The target was a Fido domain-containing protein from Lactobacillales, possibly just one domain of the full protein. Its site was a largely helical surface bordered by strand and loop residues, and the binder was a 113-residue nanobody.

Target sequence: MNFLTENNLITINAYLIQRYSPGEDVGVKVPEALDMTVNSVHTSLFGEEMYPTLFDKSAVLFINLIKKHCFYNANKRTAYHALATFLQMNNYEILLETDDAVEFCVMVATWDDEFDILKKKVRNTIKDNSKALDV

Starting nanobody: QVQLVESGGGLVQPGRSLRLSCAASGYNISSYKMAWYRQAPGKQRELVASIVSFGIANYADSVKGRFTISRDNGKNTVYLQMNSLKPEDTAVYYCNVVGRNYWGQGTQVTVSS

In silico complex, binder last:
Amino acid sequence: MNFLTENNLITINAYLIQRYSPGEDVGVKVPEALDMTVNSVHTSLFGEEMYPTLFDKSAVLFINLIKKHCFYNANKRTAYHALATFLQMNNYEILLETDDAVEFCVMVATWDDEFDILKKKVRNTIKDNSKALDV
Amino acid sequence: QVQLVESGGGLVQPGRSLRLSCAASGYNISSYKMAWYRQAPGKQRELVASIVSFGIANYADSVKGRFTISRDNGKNTVYLQMNSLKPEDTAVYYCNVVGRNYWGQGTQVTVSS
């Protein structure tokens, strides 16, 4: 399985600001949150991975990129494109239309209930809307 | 209708360089993983290099350090810089949108002394 780095996420964020919202500040607002976000997909408890599958890892990455506000700007847009990139690196393609992708990001951003419920909803949404690529 | 047109192949001596281009039309490649494949006579098509939409590349072990894949989404084009060419690199080279069945005629690369 191939993983995104902090530098990959910084590059994605900078590109999206330049393309879609030039004039907004580019940069990492909370470096510790970015570091934790990249590492959290590898979290283990009692010797077992908390997020064992690609879709489990995708879910936690996407949620944390939206909620932890690692960047000054474009956190939701960065999260979605990071999700899409992570899936591509692992030979999957997400097939959400633009309006559905926006609603997905907003649902995560406004979620106020238990994390485990959100994680399962996000993982299932990613899995159900992703296609394996034949390489 | 989708077309992928490979170019830049030729006959070169070992140790030389070639640059391949893949121009796409009828399909916007900017959001998709792109790849170069090659097929030598009597062999199966093999993946040479791939590049995701945001430019992260991956390489077959046989070409690491010698080949570089790149993309220019504004020109709807993918490139393969091939340095230090060896006779074993002789093949027809194809670009493709990964997971799609869009194939051009390819471009022949022949490395021979």

Residues are numbered sequentially along each chain, not by an antibody scheme. All structures and binding outcomes were computational estimates, and none was measured.

At the start, the binder's CDR2 lay against the target's helices, CDR1 hydrogen-bonded to target Q88 and N91, and CDR3 reached target E93 and L133. Each candidate was made from the best design so far, the incumbent, and compared with it.

## Candidate 1

The CDR2 swap F54->R lowered predicted affinity. Phenylalanine had rested against target I12, Y15, L16 and H81, whereas arginine kept only Y15, adding a hydrogen bond to it. Binder K33 also gained packing against target Q88, but apparently neither gain made up for putting a charge on a mostly nonpolar patch.

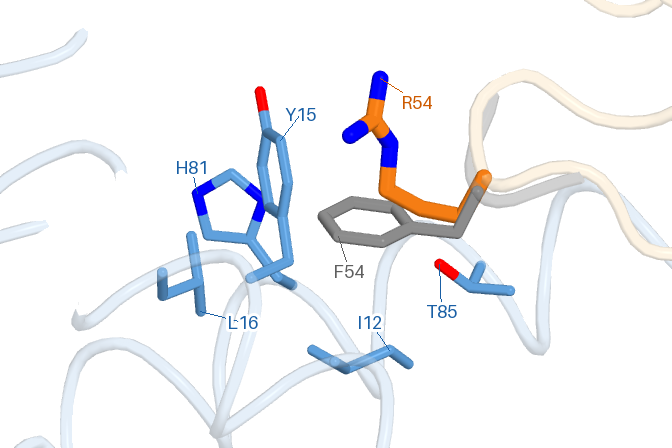
F54->R near target I12, Y15, L16 and H81, with the old side chain gray, the new one orange and target residues blue. The close-ups each come from a single predicted structure, whose polar contacts are dashed; a bond that most other predictions lack is treated as absent in the text.

## Candidate 2

With S53->N and F54->W in CDR2, the design was expected to be a far weaker binder. S53 had hydrogen-bonded to target Q88 while F54 covered the patch around target I12, and the variant could not be placed reliably. Tryptophan may have been too bulky, though neither swap was tested alone.

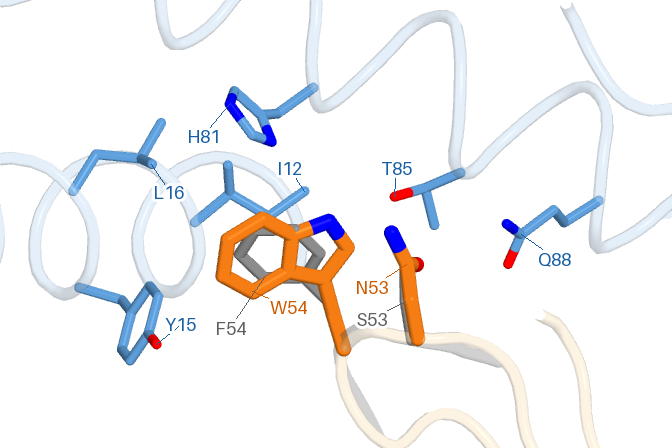
S53->N and F54->W beside target I12, Y15, H81 and Q88.

## Candidate 3

G99->V in CDR3 was far inferior by the score. Glycine had only brushed target K131, L133 and D134, and with valine no dependable complex emerged. Such slight contacts did not explain the drop; perhaps the loop needed glycine's small size or backbone freedom.

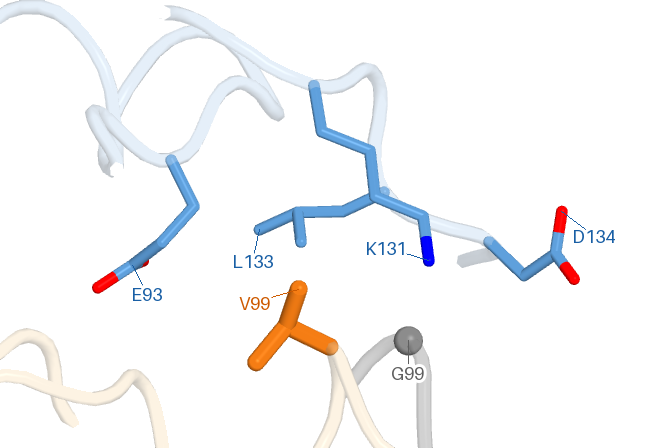
G99->V with target E93, K131, L133 and D134.

## Candidate 4

Predicted affinity was lower after K33->Q in CDR1. Lysine had hydrogen-bonded to target N91 and the backbone of target Q88, while glutamine merely leaned on Q88. The shorter, neutral amide seemed a poor substitute for lysine's long reach and charged donor group.

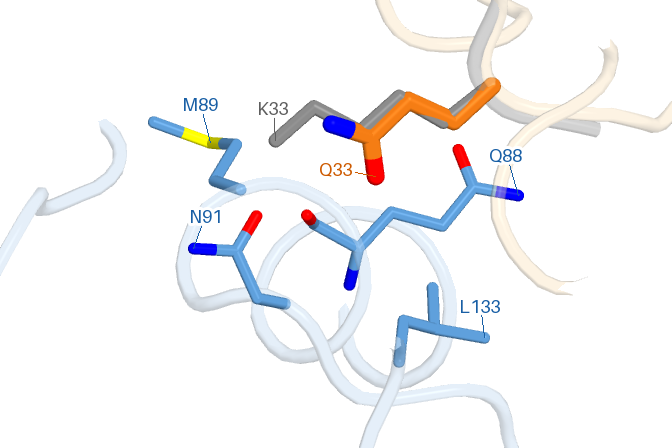
K33->Q next to target Q88, M89 and N91.

## Candidate 5

Pairing S31->P in CDR1 with V98->T in CDR3 gave a design inferior by the score. Proline kept the backbone hydrogen bond to target Q88 and threonine still met target L133, so the contacts offered no explanation. A stiffer loop or a hydroxyl beside leucine could have been responsible.

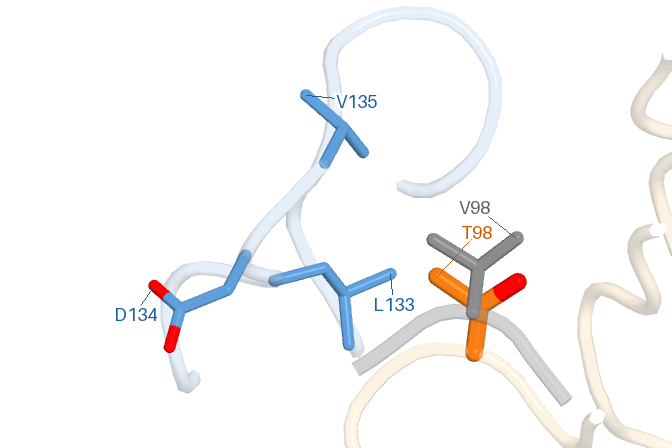
V98->T alongside target L133, D134 and V135.

## Candidate 6

V52->W and I56->Y in CDR2, with V98->F in CDR3, left predicted affinity far lower. V52 had sat against target Q88 and M89, I56 against target N8 and M89, and V98 against target L133. The variant had no trustworthy binding arrangement, suggesting that at least one of these spaces could not take an aromatic ring.

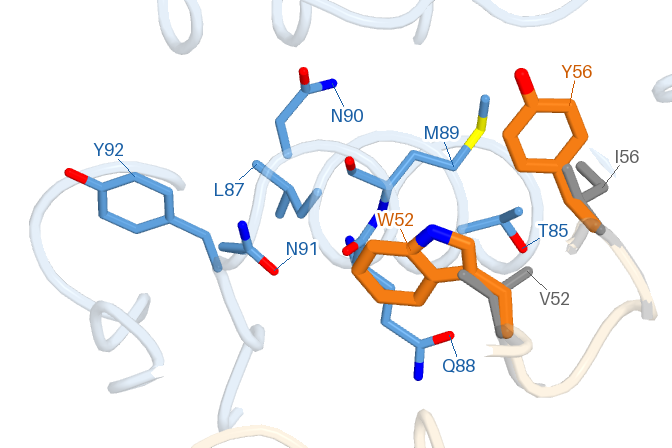
V52->W and I56->Y, laid onto the earlier design's pose, near target T85, Q88 and M89.

## Candidate 7

A much weaker binder was expected from S31->R in CDR1 plus G99->L in CDR3. Serine's backbone had bonded to target Q88 and glycine had skimmed the region around target L133, but the new contacts could not be established. The result echoed candidate 3, although arginine may also have contributed.

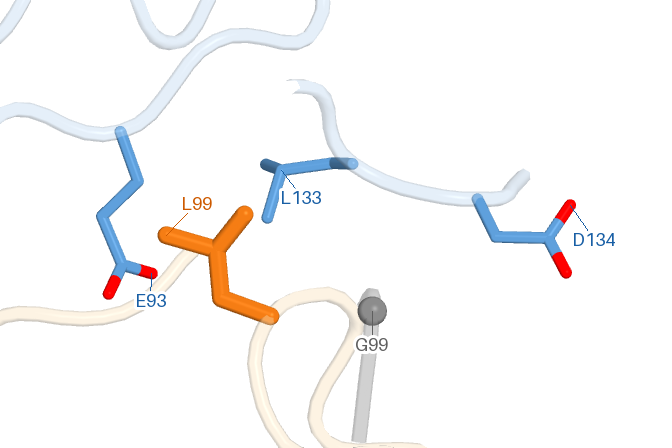
G99->L, superimposed on the earlier design's pose, with target E93, L133 and D134.

## Candidate 8

S53->L and F54->Y in CDR2, with R100->Y in CDR3, raised predicted affinity, and this design became the incumbent. Leucine gave up serine's side-chain hydrogen bond to target Q88 but kept the backbone one, and it nestled against target A84, T85 and Q88. Y54 retained target I12, Y15 and H81, lost L16, and added a hydrogen bond to H81. Binder K33 gained packing against target Q88.

R100 had formed a salt bridge with target E93 while lying near the like charge of target K131. Tyrosine removed both interactions and made only glancing contact. Fuller packing on the helices and relief of repulsion were plausible reasons for the gain, but no single swap could be credited.

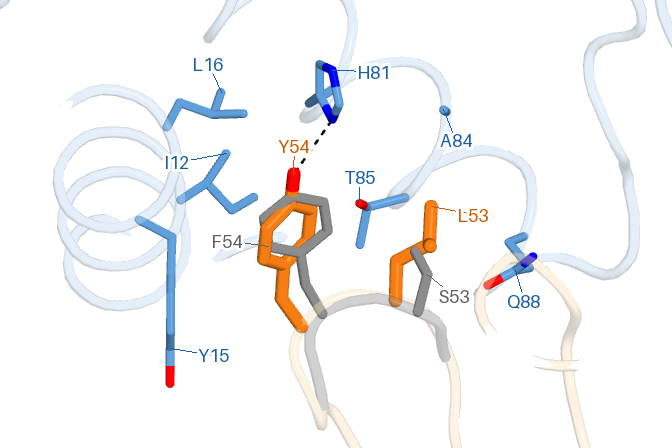
S53->L and F54->Y among target I12, Y15, H81, A84, T85 and Q88.

## Candidate 9

The combination of Y32->Q in CDR1 with V98->Y and G99->W in CDR3 was far inferior by the score. In the incumbent, Y32 grazed target Q88 and E93, V98 met target L133, and G99 shared a backbone hydrogen bond with target D134. The variant's placement was uncertain, possibly because two large rings crowded CDR3.

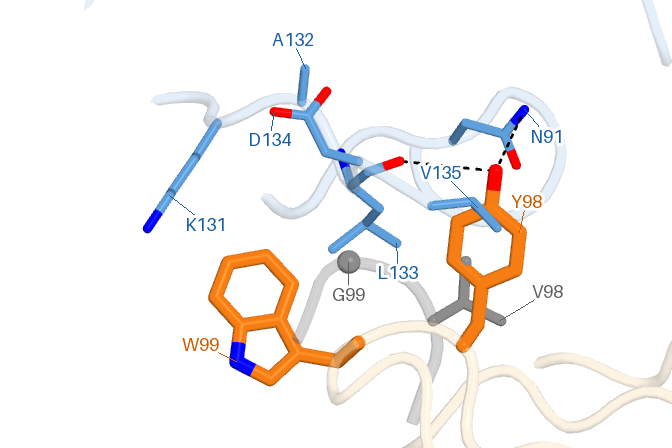
V98->Y and G99->W near target K131, L133, D134 and V135.

## Candidate 10

Predicted affinity was much lower with L53->R and I56->L in CDR2. L53 had fitted against target A84, T85 and Q88, and I56 against target N8 and M89; no reliable complex was found after the swaps. Arginine may have buried a charge, or leucine's different branching may have spoiled the fit.

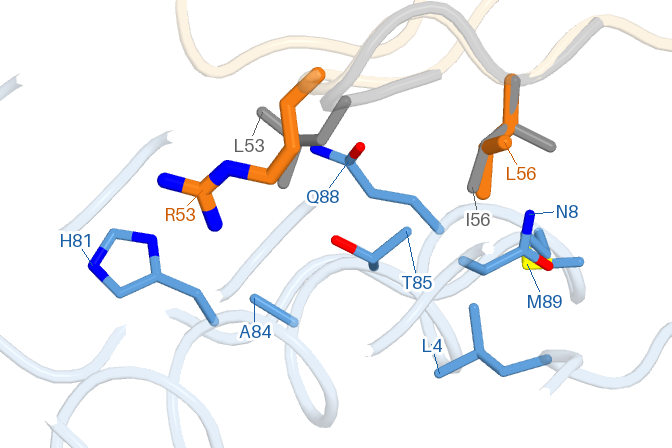
L53->R and I56->L with target N8, A84, T85, Q88 and M89.

## Candidate 11

Y54->R in CDR2 was expected to make a far weaker binder. It removed the ring that lay against target I12, Y15 and H81, along with the hydrogen bond to H81, and left the binding geometry unresolved. As in candidate 1, arginine appeared ill-suited to this patch.

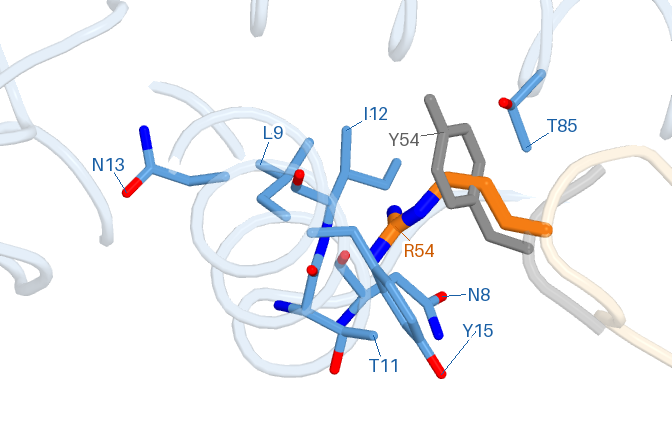
Y54->R, laid onto the earlier design's pose, beside target I12, Y15 and T85.

## Candidate 12

At the same CDR2 position, Y54->L gave far lower predicted affinity. Tyrosine had engaged target I12, Y15 and H81, while the leucine variant could not be positioned with confidence. Since leucine is nonpolar, hydrophobicity alone seemed insufficient, and the broad, flat ring shared by phenylalanine and tyrosine probably mattered.

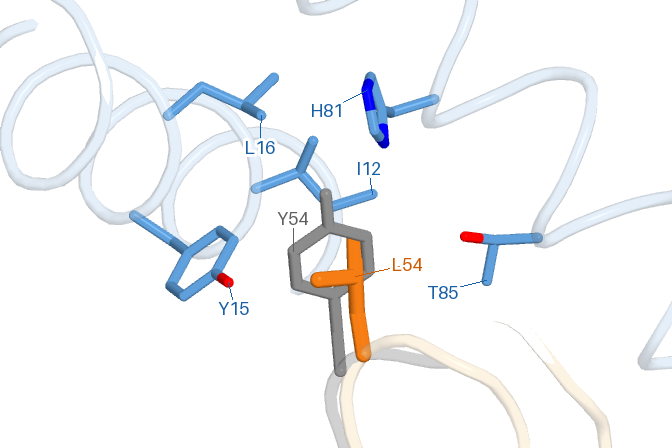
Y54->L facing target I12, Y15, L16 and H81.

## Candidate 13

The CDR3 swap V98->L proved inferior by the score. Valine had rested on target L133, and leucine met target V135 instead. The longer side chain apparently traded one nonpolar contact for a less useful one.

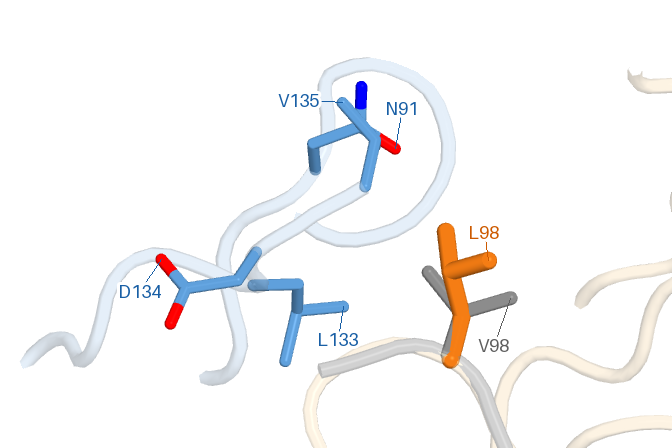
V98->L near target N91, L133 and V135.

## Candidate 14

Y100->F in CDR3 left predicted affinity essentially unchanged, and the incumbent stayed. Tyrosine had lightly touched target E93, K131 and L133, and phenylalanine had no persistent partner. The hydroxyl seemed to contribute little in this design.

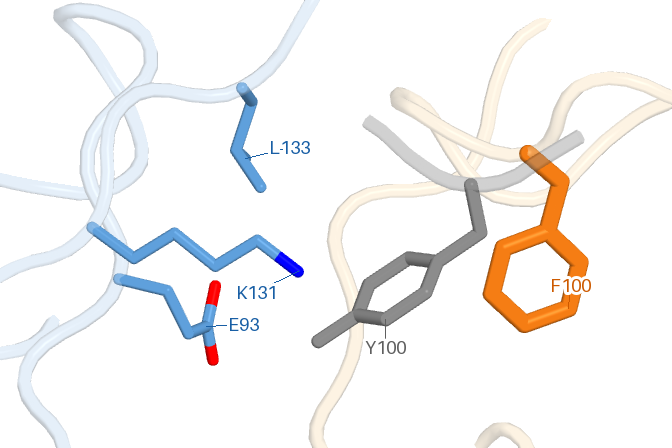
Y100->F with target E93, K131 and L133.

## Candidate 15

Together, K33->R in CDR1 and L53->F in CDR2 were expected to yield a much weaker binder. K33 had leaned on target Q88 and hydrogen-bonded to target N91, while L53 covered target A84, T85 and Q88. No convincing complex was obtained. The swaps preserved charge and nonpolar character respectively, so added bulk at either position was a likely cause.

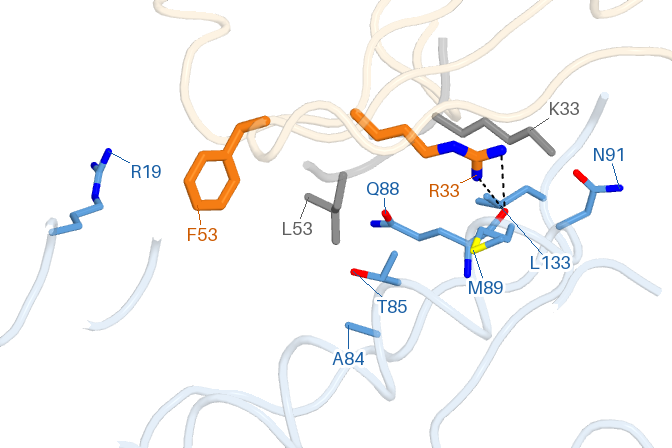
K33->R and L53->F around target A84, T85, Q88 and N91.

## Candidate 16

S31->T in CDR1 with N58->D in CDR2 was superior by the score, and both swaps were carried forward. Threonine kept serine's backbone hydrogen bond to target Q88, and aspartate, like asparagine, only grazed target N2. These unchanged contacts explained neither the gain nor which swap produced it.

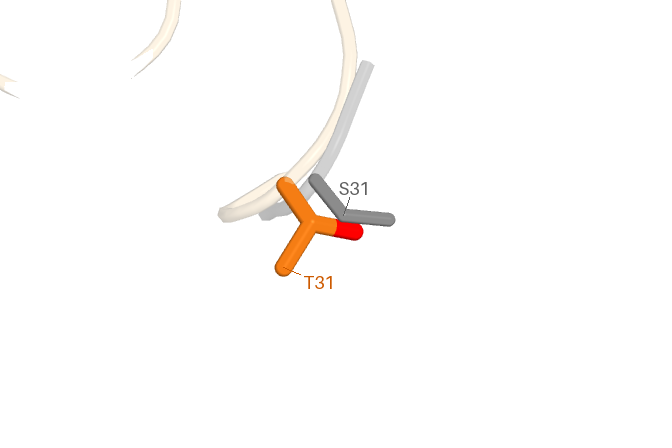
S31->T, with no target residue close enough to be drawn.

## Candidate 17

Predicted affinity was higher with Y32->K in CDR1, making this the new incumbent. Tyrosine had by then only brushed target Q88, whereas lysine formed a salt bridge with target E93. CDR3 contacts shifted too: Y100 gained a hydrogen bond to target E93, V98 lost its packing against target L133, and G99 lost its backbone bond to target D134. Pairing the acidic side chain with a positive charge probably outweighed those losses.

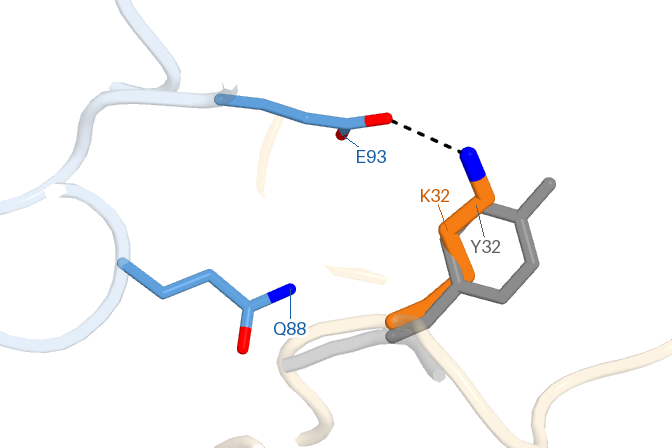
Y32->K beside target Q88 and E93.

## Candidate 18

I56->K in CDR2 was far inferior by the score, so the incumbent was retained. Isoleucine had lain against target N8 and M89, and the lysine variant found no well-defined placement. A charged, flexible side chain likely matched the methionine surface poorly.

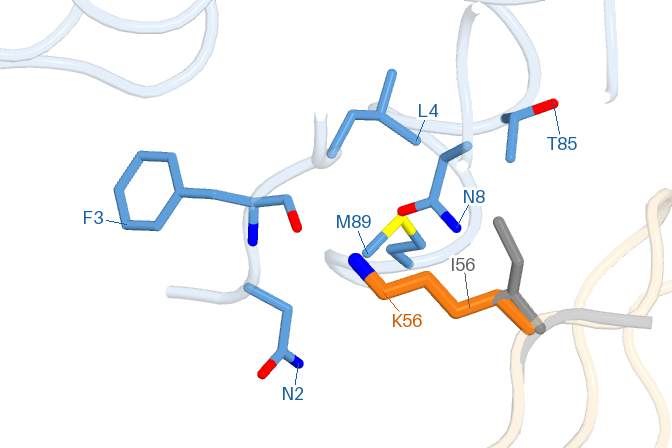
I56->K, superimposed on the earlier design's pose, near target L4, N8 and M89.

## Final design

Candidate 17 was the best overall, with far higher predicted affinity than the start and a confidently modelled interface. It carried S31->T, Y32->K, S53->L, F54->Y, N58->D and R100->Y.

Final sequence: QVQLVESGGGLVQPGRSLRLSCAASGYNISTKKMAWYRQAPGKQRELVASIVLYGIADYADSVKGRFTISRDNGKNTVYLQMNSLKPEDTAVYYCNVVGYNYWGQGTQVTVSS

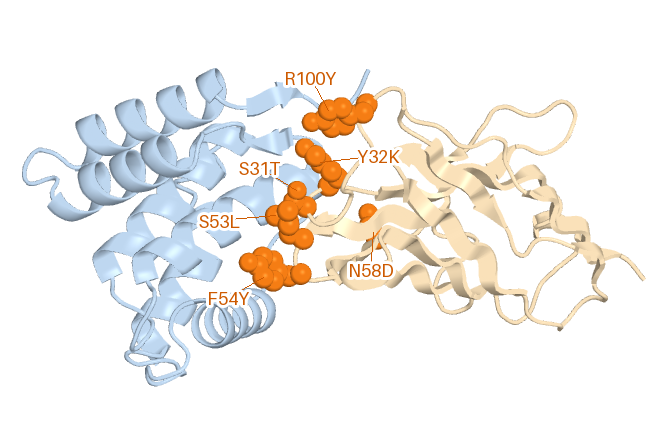
The whole final complex, with the target pale blue, the binder pale orange and side chains that differ from the start as orange spheres.

Against the target's helices, the predictions favored a closely fitted, mostly nonpolar CDR2. Binder position 54 did best with a single aromatic ring on target I12, Y15 and H81, where tyrosine also supplied a hydrogen bond. Leucine at 53 covered target A84, T85 and Q88, while valine at 52 and isoleucine at 56 met target M89.

In CDR1, they favored lysine at 32 for target E93 and lysine at 33 for target Q88 and N91, with position 31 bonding to Q88 through its backbone. In CDR3, they favored keeping valine at 98 and glycine at 99, whose backbone finally bonded to that of target L133, while Y100 gave target E93 another partner.

The predictions argued against positive charges at binder positions 54 and 56, losing the ring at 54, giving up lysine at 33, and replacing glycine at 99. Aromatic residues at 52, 53, 56 and 98 also looked worth avoiding, although that evidence came only from combined swaps.